# Side-chain requirements for a minibinder against a Nephilidae DUF7041 domain

An exposed protein surface that mixes hydrocarbon side chains with charged groups and open backbone poses a chemical dilemma: a partner must cover the greasy parts without leaving polar groups buried and unpaired. Such a site, a helix and its neighbouring loops on a DUF7041 domain-containing protein from Nephilidae, was approached here with a 69-residue helical minibinder.

Target sequence: MEDISAVKIPAFVSSDPTLWFGMLESTFELAIPKPITDERTKYNYCVAHLSPVAAMAVRDVILSPGSTNPYSKLKEEVMPDAVKVKARKFANF

Starting binder sequence: MSRKEELREILRRLRKVRRIAIRIFDYYDRKREENGYSPSEEEAETIEQLLDQVDYKIEKALKLLEELA

This is the structural model for those sequences.
Amino acid sequence: MEDISAVKIPAFVSSDPTLWFGMLESTFELAIPKPITDERTKYNYCVAHLSPVAAMAVRDVILSPGSTNPYSKLKEEVMPDAVKVKARKFANF
Amino acid sequence: MSRKEELREILRRLRKVRRIAIRIFDYYDRKREENGYSPSEEEAETIEQLLDQVDYKIEKALKLLEELA
């Protein structure tokens, strides 16, 4: 770890995508001099580090330009449907 | 914002991330003890690299702050 300004993106964790996104977002907070907050920049880092299998599963999102929140959309598509439903139910409690 | 103030803000952010990384590490360590769970090599290495990255940046930021004192 030789350059303080560089970020080291964690390897994709296919067994637990929720963990990976948590670590990825923590890595965005490690950016110097200021955290990475731009949706397009986060998207580019995410796409570059998805496994080939995960990238193929969200191919349509990757090939569809023009989203206003590209990282948020990509994150939703990578997350399993059961996790999305469960998280929504918890928010209602 | 002065250079000192910028570095103090960076340190606050880095310490916050460090707490998150430690909680993730502790979660997996506790799972192993309770259930004989063995995280994948990928999971274990990724969590450790995140903690190493944040500790390195904290150390460098503290040295830079000291030089400005």

All structures and outcomes below were computed, by predicting each complex and assessing its interface, and none was measured. Each variant was made from, and compared with, the best design so far, termed the current lead. Substitutions always refer to the binder.

## 1. p.Thr46Gly

Thr46, in the binder's second helix, rested against target Pro10 and Met23. Against the target, the p.Thr46Gly variant was predicted to outperform the starting design, and it became the current lead. Glycine only grazed those residues, but binder Gln49 now contacted target Lys8 and hydrogen-bonded to its backbone. Removing the branched side chain may have let the helix settle closer.

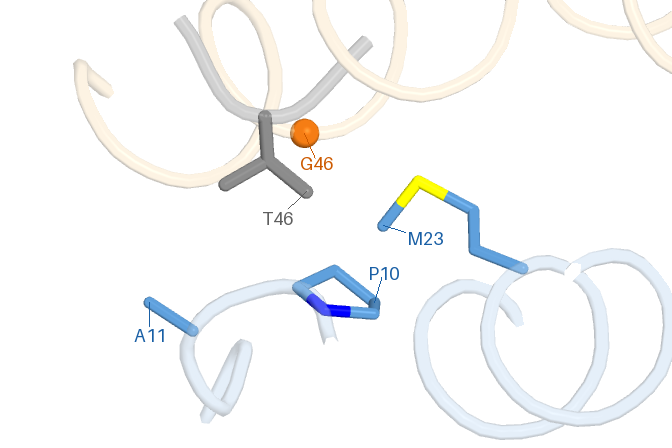
p.Thr46Gly beside target Pro10, Ala11 and Met23, with the old side chain gray, the new one orange and target residues blue. Dashes in these pictures mark polar contacts in a single prediction; the text goes by what most predictions agree on, which may be fewer bonds.

## 2. p.Glu42Tyr + p.Gln53Glu

In the second helix, Glu42 skimmed target Phe12 and Val13, while Gln53 contacted Val7, Lys8 and Leu30 and hydrogen-bonded to the Lys8 backbone. With both substitutions, the binder ended up binding far worse in the prediction. No reliable complex emerged. Glutamate cannot donate a hydrogen bond as glutamine does and is costly to bury, although the bulky tyrosine may also have contributed.

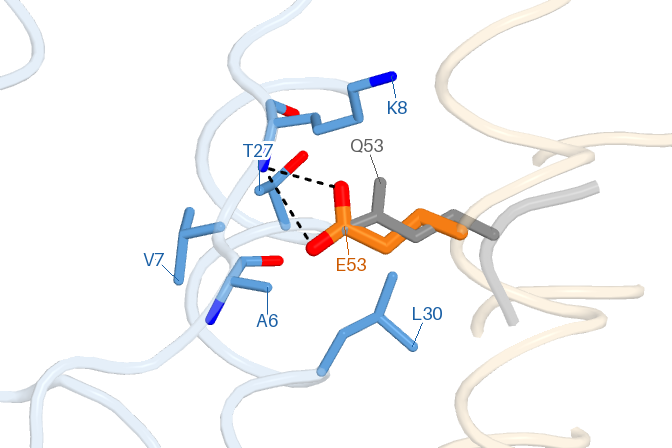
p.Gln53Glu near target Val7, Lys8 and Leu30.

## 3. p.Lys16Arg + p.Ile24Met

In the first helix, Lys16 had no persistent partner and Ile24 just reached target Leu19. The modelled grip of this variant tightened, and both substitutions were kept. Met24 lay across target Leu19, Gly22 and Met23, whereas Arg16 remained unengaged. A longer, flexible side chain plausibly filled this hydrophobic patch better, though neither change was tested alone.

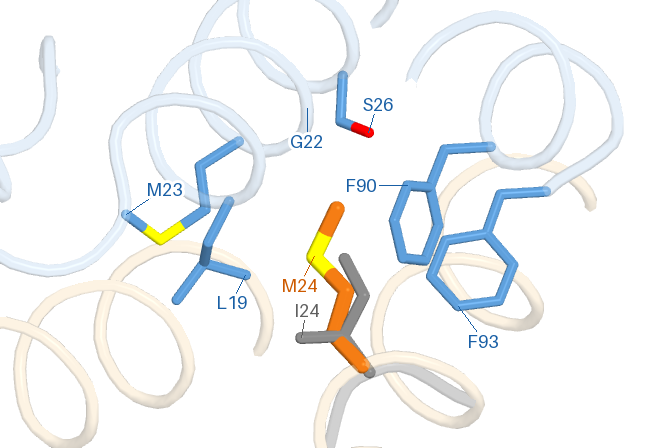
p.Ile24Met near target Leu19, Gly22 and Met23.

## 4. p.Met24Leu + p.Glu43Leu

Met24 covered the patch just described. Glu43, in the second helix, contacted target Val13 and Leu19 and hydrogen-bonded to Ser15, but lay near the like-charged Asp16. Put simply, the pair was predicted to leave the binder sticking as before, so the lead stood. Leu24 touched target Met23 and Phe90, and Leu43 touched Val13, Leu19 and Met23. Relief of charge repulsion may have offset the lost hydrogen bonding.

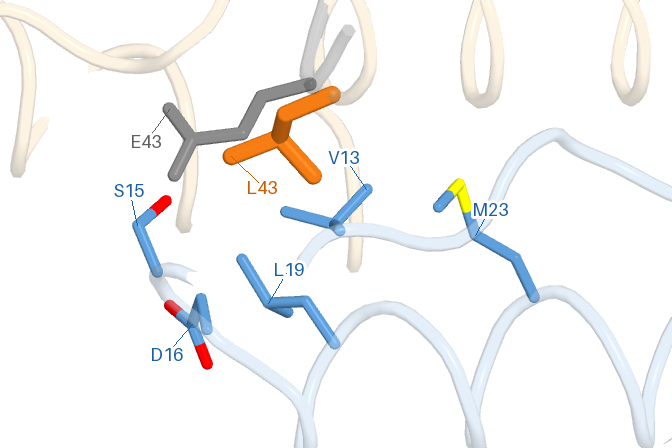
p.Glu43Leu near target Val13, Ser15, Asp16 and Leu19.

## 5. p.Arg23Ala + p.Tyr27Met

Both first-helix residues faced the target's C-terminal tail, Arg23 brushing Asn92 and Phe93 and Tyr27 leaning on Phe90. In silico, the pair left affinity about unchanged, and it was not retained. Neither new residue held a lasting contact, suggesting that these tail contacts contributed little in this lead.

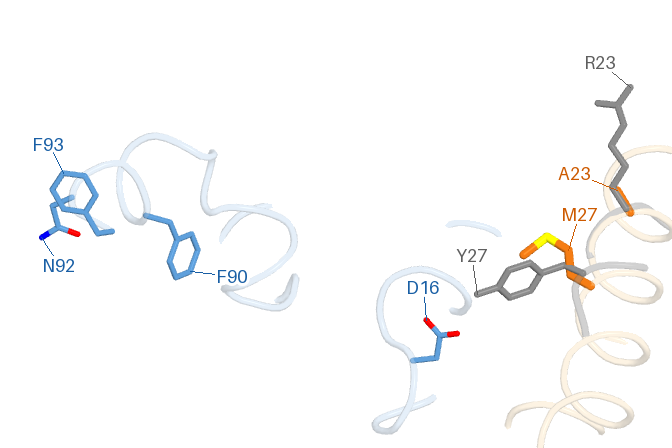
p.Arg23Ala + p.Tyr27Met near target Asp16, Phe90, Asn92 and Phe93.

## 6. p.Leu50Lys + p.Tyr56Phe

From the second helix, Leu50 sat against target Ser26 and Leu30, and Tyr56 hydrogen-bonded to the Glu2 backbone. The variant was predicted to perform far worse than the current lead. It could not be placed on the target with confidence. Phenylalanine lacks the tyrosine hydroxyl, but driving a charged lysine into a nonpolar contact seemed the heavier penalty.

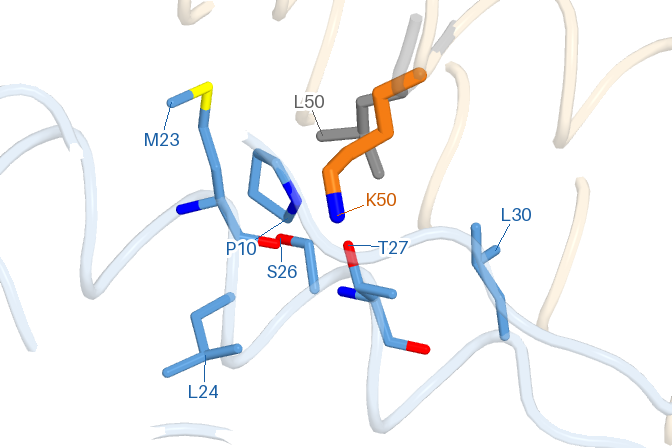
p.Leu50Lys, overlaid on the lead's pose, near target Met23, Ser26 and Leu30.

## 7. p.Arg8Glu

Arg8, early in the first helix, made no sustained target contact. After p.Arg8Glu, the binder was expected to bind about as well as before, and the lead was unchanged. Glu8 was equally detached, which probably explained why charge reversal was tolerated. The bond from binder Tyr56 to target Glu2 disappeared without evident cost.

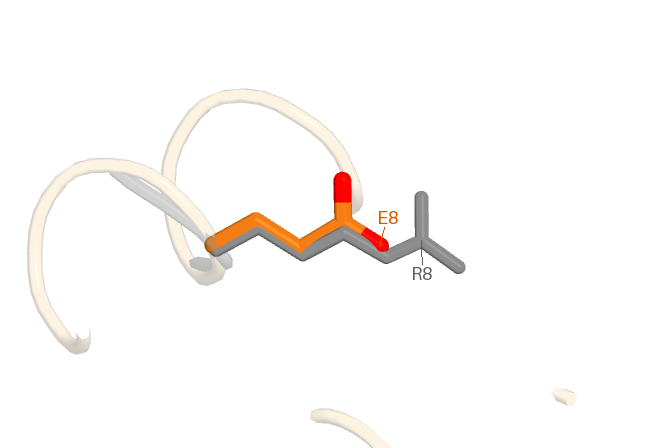
p.Arg8Glu, with no target residue near enough to be drawn.

## 8. p.Val17Arg + p.Arg23Leu

Val17, in the first helix, nestled against target Ser26, Glu29 and Leu30, while Arg23 only brushed the tail. The predicted grip loosened drastically, and the pair was discarded. No dependable binding arrangement was found. Since position 23 had tolerated alanine, the likelier cause was a long, charged arginine crowding a space suited to valine.

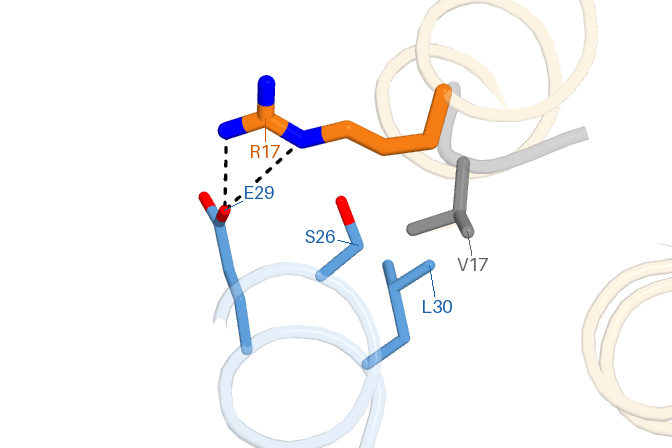
p.Val17Arg near target Ser26, Glu29 and Leu30.

## 9. p.Arg13Gln + p.Ala61Gly

From the first helix, Arg13 hydrogen-bonded to the backbone of target Glu29, Ala31 and Pro33 and lay along Lys34 and Pro35. Ala61, in the second, grazed target Ile4. Put simply, the pair made the binder stick far less tightly in the model. Its position on the target became uncertain. Glutamine probably lacked the reach and donor groups to serve these backbone carbonyls, though glycine could also have weakened the second helix.

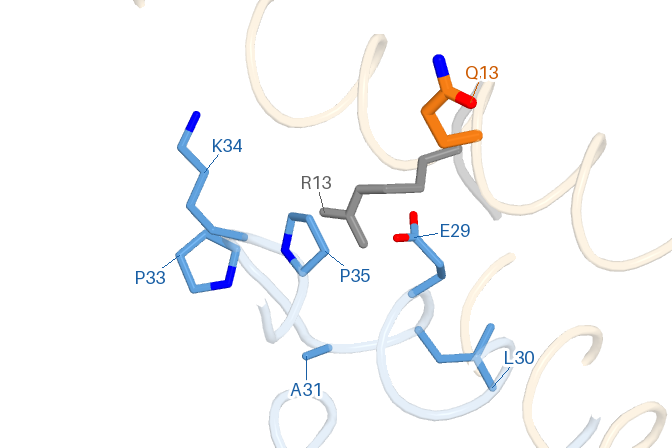
p.Arg13Gln, overlaid on the lead's pose, near target Glu29, Ala31, Pro33 and Pro35.

## 10. p.Ile20Lys

Ile20, in the first helix, contacted target Phe93. In silico, p.Ile20Lys did not appreciably alter affinity, so the lead stood. Lys20 approached target Ser26 and Glu29 only loosely, without forming a salt bridge. One marginal interaction had apparently replaced another.

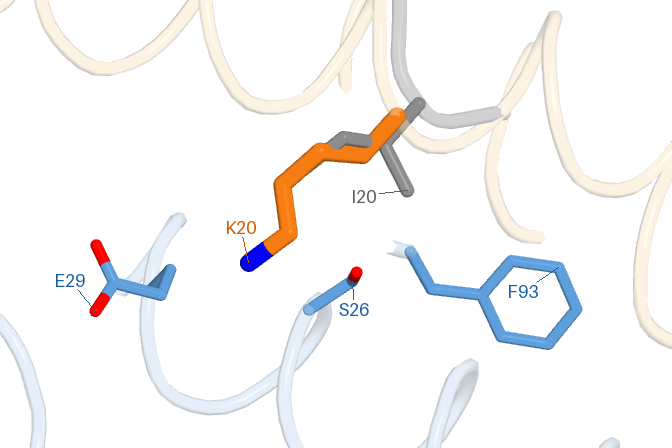
p.Ile20Lys near target Ser26, Glu29 and Phe93.

## 11. p.Arg32Ser + p.Lys57Ala

Arg32, in the first helix, had no regular partner. Lys57, in the second, hydrogen-bonded to the backbone of target Ile4, Ala6 and Leu30 and ran alongside Ile4, Leu30 and Ile32. The variant was predicted to perform worse than the current lead. Ser32 stayed clear of the target, and Ala57 kept only a faint contact with Ile32. The loss probably came from removing lysine, whose amine paired with backbone while its stem covered nonpolar groups.

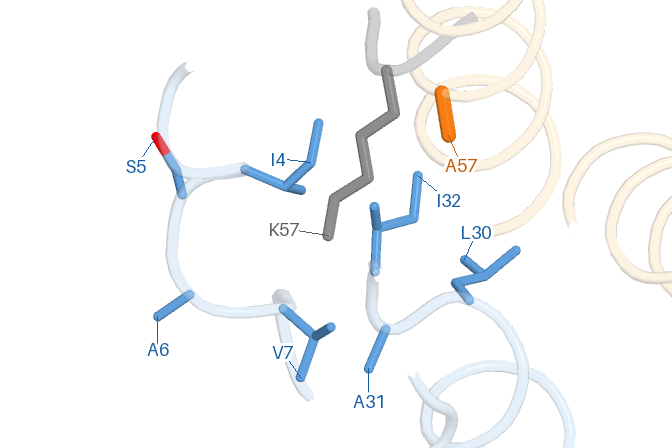
p.Lys57Ala near target Ile4, Ala6, Leu30 and Ile32.

## 12. p.Glu6Asp + p.Lys57Met

Glu6, in the first helix, skimmed target Pro33, and Lys57 held the backbone bonds just described. With this pair, the binder ended up with far worse predicted binding. Asp6 just reached target Met1, while Met57 touched Leu30 but made no hydrogen bonds, and binder Leu14 lost contact with Leu30. Read with the alanine variant, this suggested that position 57 needed its amine, although aspartate may have added to the decline.

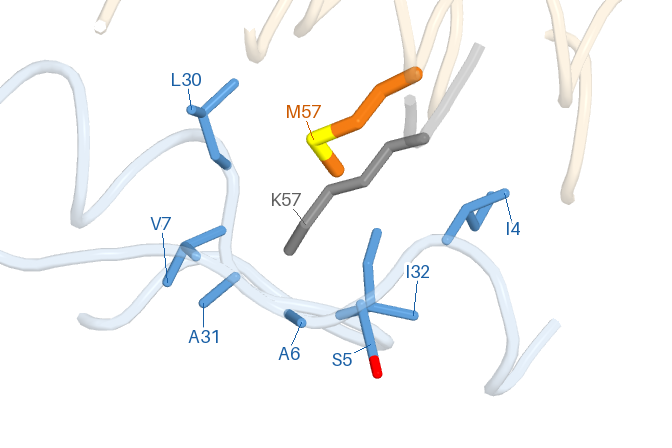
p.Lys57Met near target Ile4, Ala6, Leu30 and Ile32.

## 13. p.Glu43Leu + p.Val54Ile

Glu43 bonded to target Ser15 near Asp16, and Val54, further along the second helix, touched target Leu30. The computed grip neither tightened nor loosened, and the pair was not kept. Leu43 again contacted target Val13, Leu19 and Met23, and Ile54 still met Leu30. Added hydrophobic contact may have balanced the hydrogen bonds lost at position 43 and elsewhere.

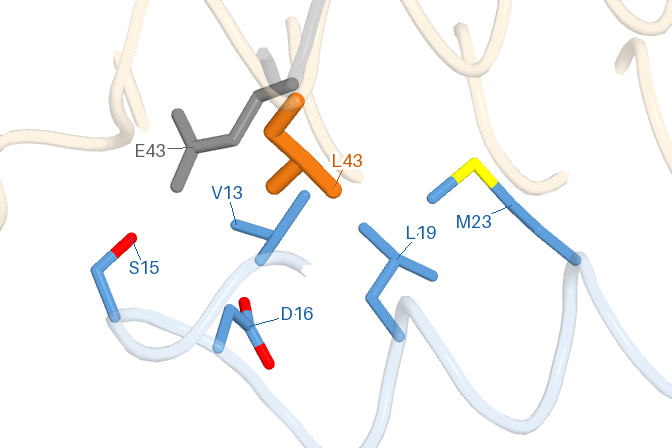
p.Glu43Leu beside target Val13, Ser15, Leu19 and Met23.

## 14. p.Leu51Phe + p.Asp55Asn

Neither Leu51 nor Asp55, both in the second helix, consistently touched the target. Put simply, the pair was predicted to make the binder stick more tightly, and the variant became the current lead. Phe51 and Asn55 also stayed off the target, and no contacts were gained elsewhere, so the interface did not explain the result.

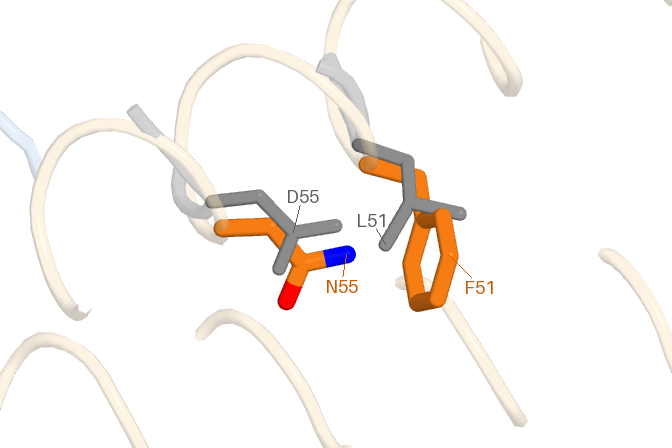
p.Leu51Phe + p.Asp55Asn, with no target residue near enough to be drawn.

## 15. p.Ile20Lys + p.Asn35His

In this lead, Ile20 only grazed target Ser26, and Asn35, in the binder's loop, had no stable partner. In silico, the pair raised affinity, and both substitutions were carried forward. Lys20 now formed a salt bridge with target Glu29 and touched Phe93, while His35 remained free. Binder Tyr27 took over from Tyr28 in contacting target Leu19 and bonding to Asp16. The salt bridge plausibly helped, but p.Ile20Lys alone had been neutral earlier, so any benefit apparently depended on His35 or the intervening substitutions.

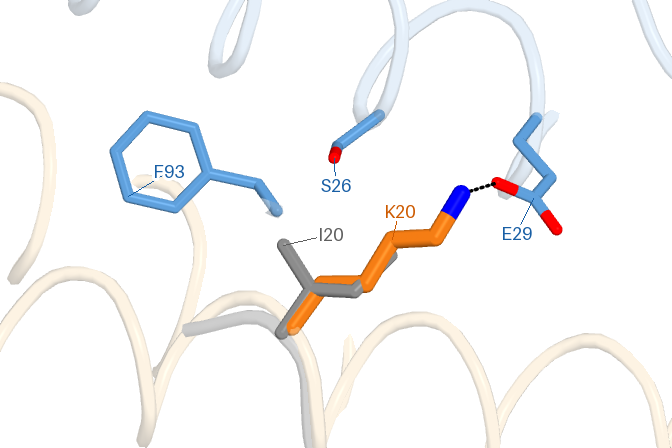
p.Ile20Lys beside target Ser26, Glu29 and Phe93.

## 16. p.Tyr27Lys

Tyr27 now hydrogen-bonded to target Asp16 and contacted Leu19, Phe90, Ala91 and Phe93. The p.Tyr27Lys variant was predicted to perform worse than the current lead. Lys27 found no lasting partner, and the salt bridge from binder Lys31 to target Asp16 vanished. Methionine had been tolerated when Tyr27 touched only Phe90, so the ring seemed to matter once it was more fully engaged.

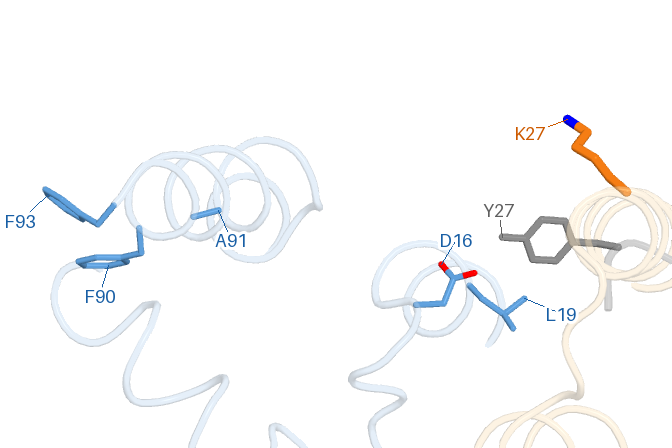
p.Tyr27Lys near target Asp16, Leu19, Phe90 and Phe93.

## 17. p.Leu14Gln + p.Arg30Leu

In the first helix, Leu14 rested on target Leu30 and Arg30 skimmed target Phe90. With both replaced, the binder was computed to bind far worse, and the lead stood. Gln14 still touched target Leu30, while the binder's new Leu30 made no firm contact. Binder Tyr27 and Lys31 lost their bonds to target Asp16, although Tyr28 regained its own. A polar amide in a hydrophobic contact was a plausible cause, but the two effects could not be separated.

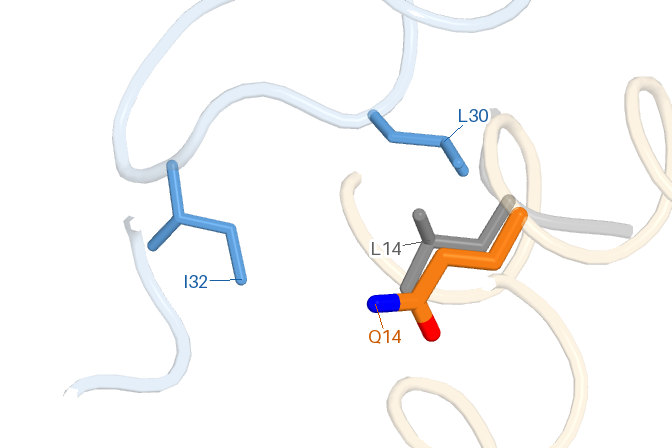
p.Leu14Gln near target Leu30 and Ile32.

## What the predictions favor at this site

The best design was p.Lys16Arg + p.Ile20Lys + p.Ile24Met + p.Asn35His + p.Thr46Gly + p.Leu51Phe + p.Asp55Asn. It had a confidently modelled interface and was predicted to bind far better than the starting design.

Final binder sequence: MSRKEELREILRRLRRVRRKAIRMFDYYDRKREEHGYSPSEEEAEGIEQLFDQVNYKIEKALKLLEELA

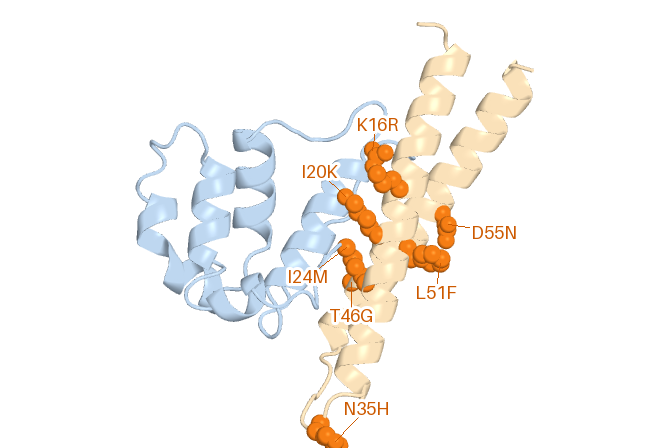
The final complex, with the target pale blue, the binder pale orange and side chains that differ from the start shown as orange spheres.

The predictions favored a nonpolar centre, with binder Leu14, Val17 and Leu50 against the target helix around Ser26 and Leu30. Around it, they favored hydrogen-bond donors aimed at target backbone: Arg13 at the end of that helix, and Gln53 and Lys57 along the N-terminal loop. These preferences were inferred from paired substitutions.

Toward the other end of the target helix, the favored binder had glycine at 46, methionine at 24 over the Leu19 patch, and tyrosine at 27 spanning Asp16, Leu19 and the tail. Basic side chains met the target's acids, with Arg16 and Lys20 paired to Glu29 and Lys31 to Asp16. Binder positions 8, 23, 43 and 54 appeared more permissive.

The predictions argued against charged or polar groups in the nonpolar centre, lysine in place of an engaged Tyr27, and any shortening or loss of the donors at binder positions 13, 53 and 57.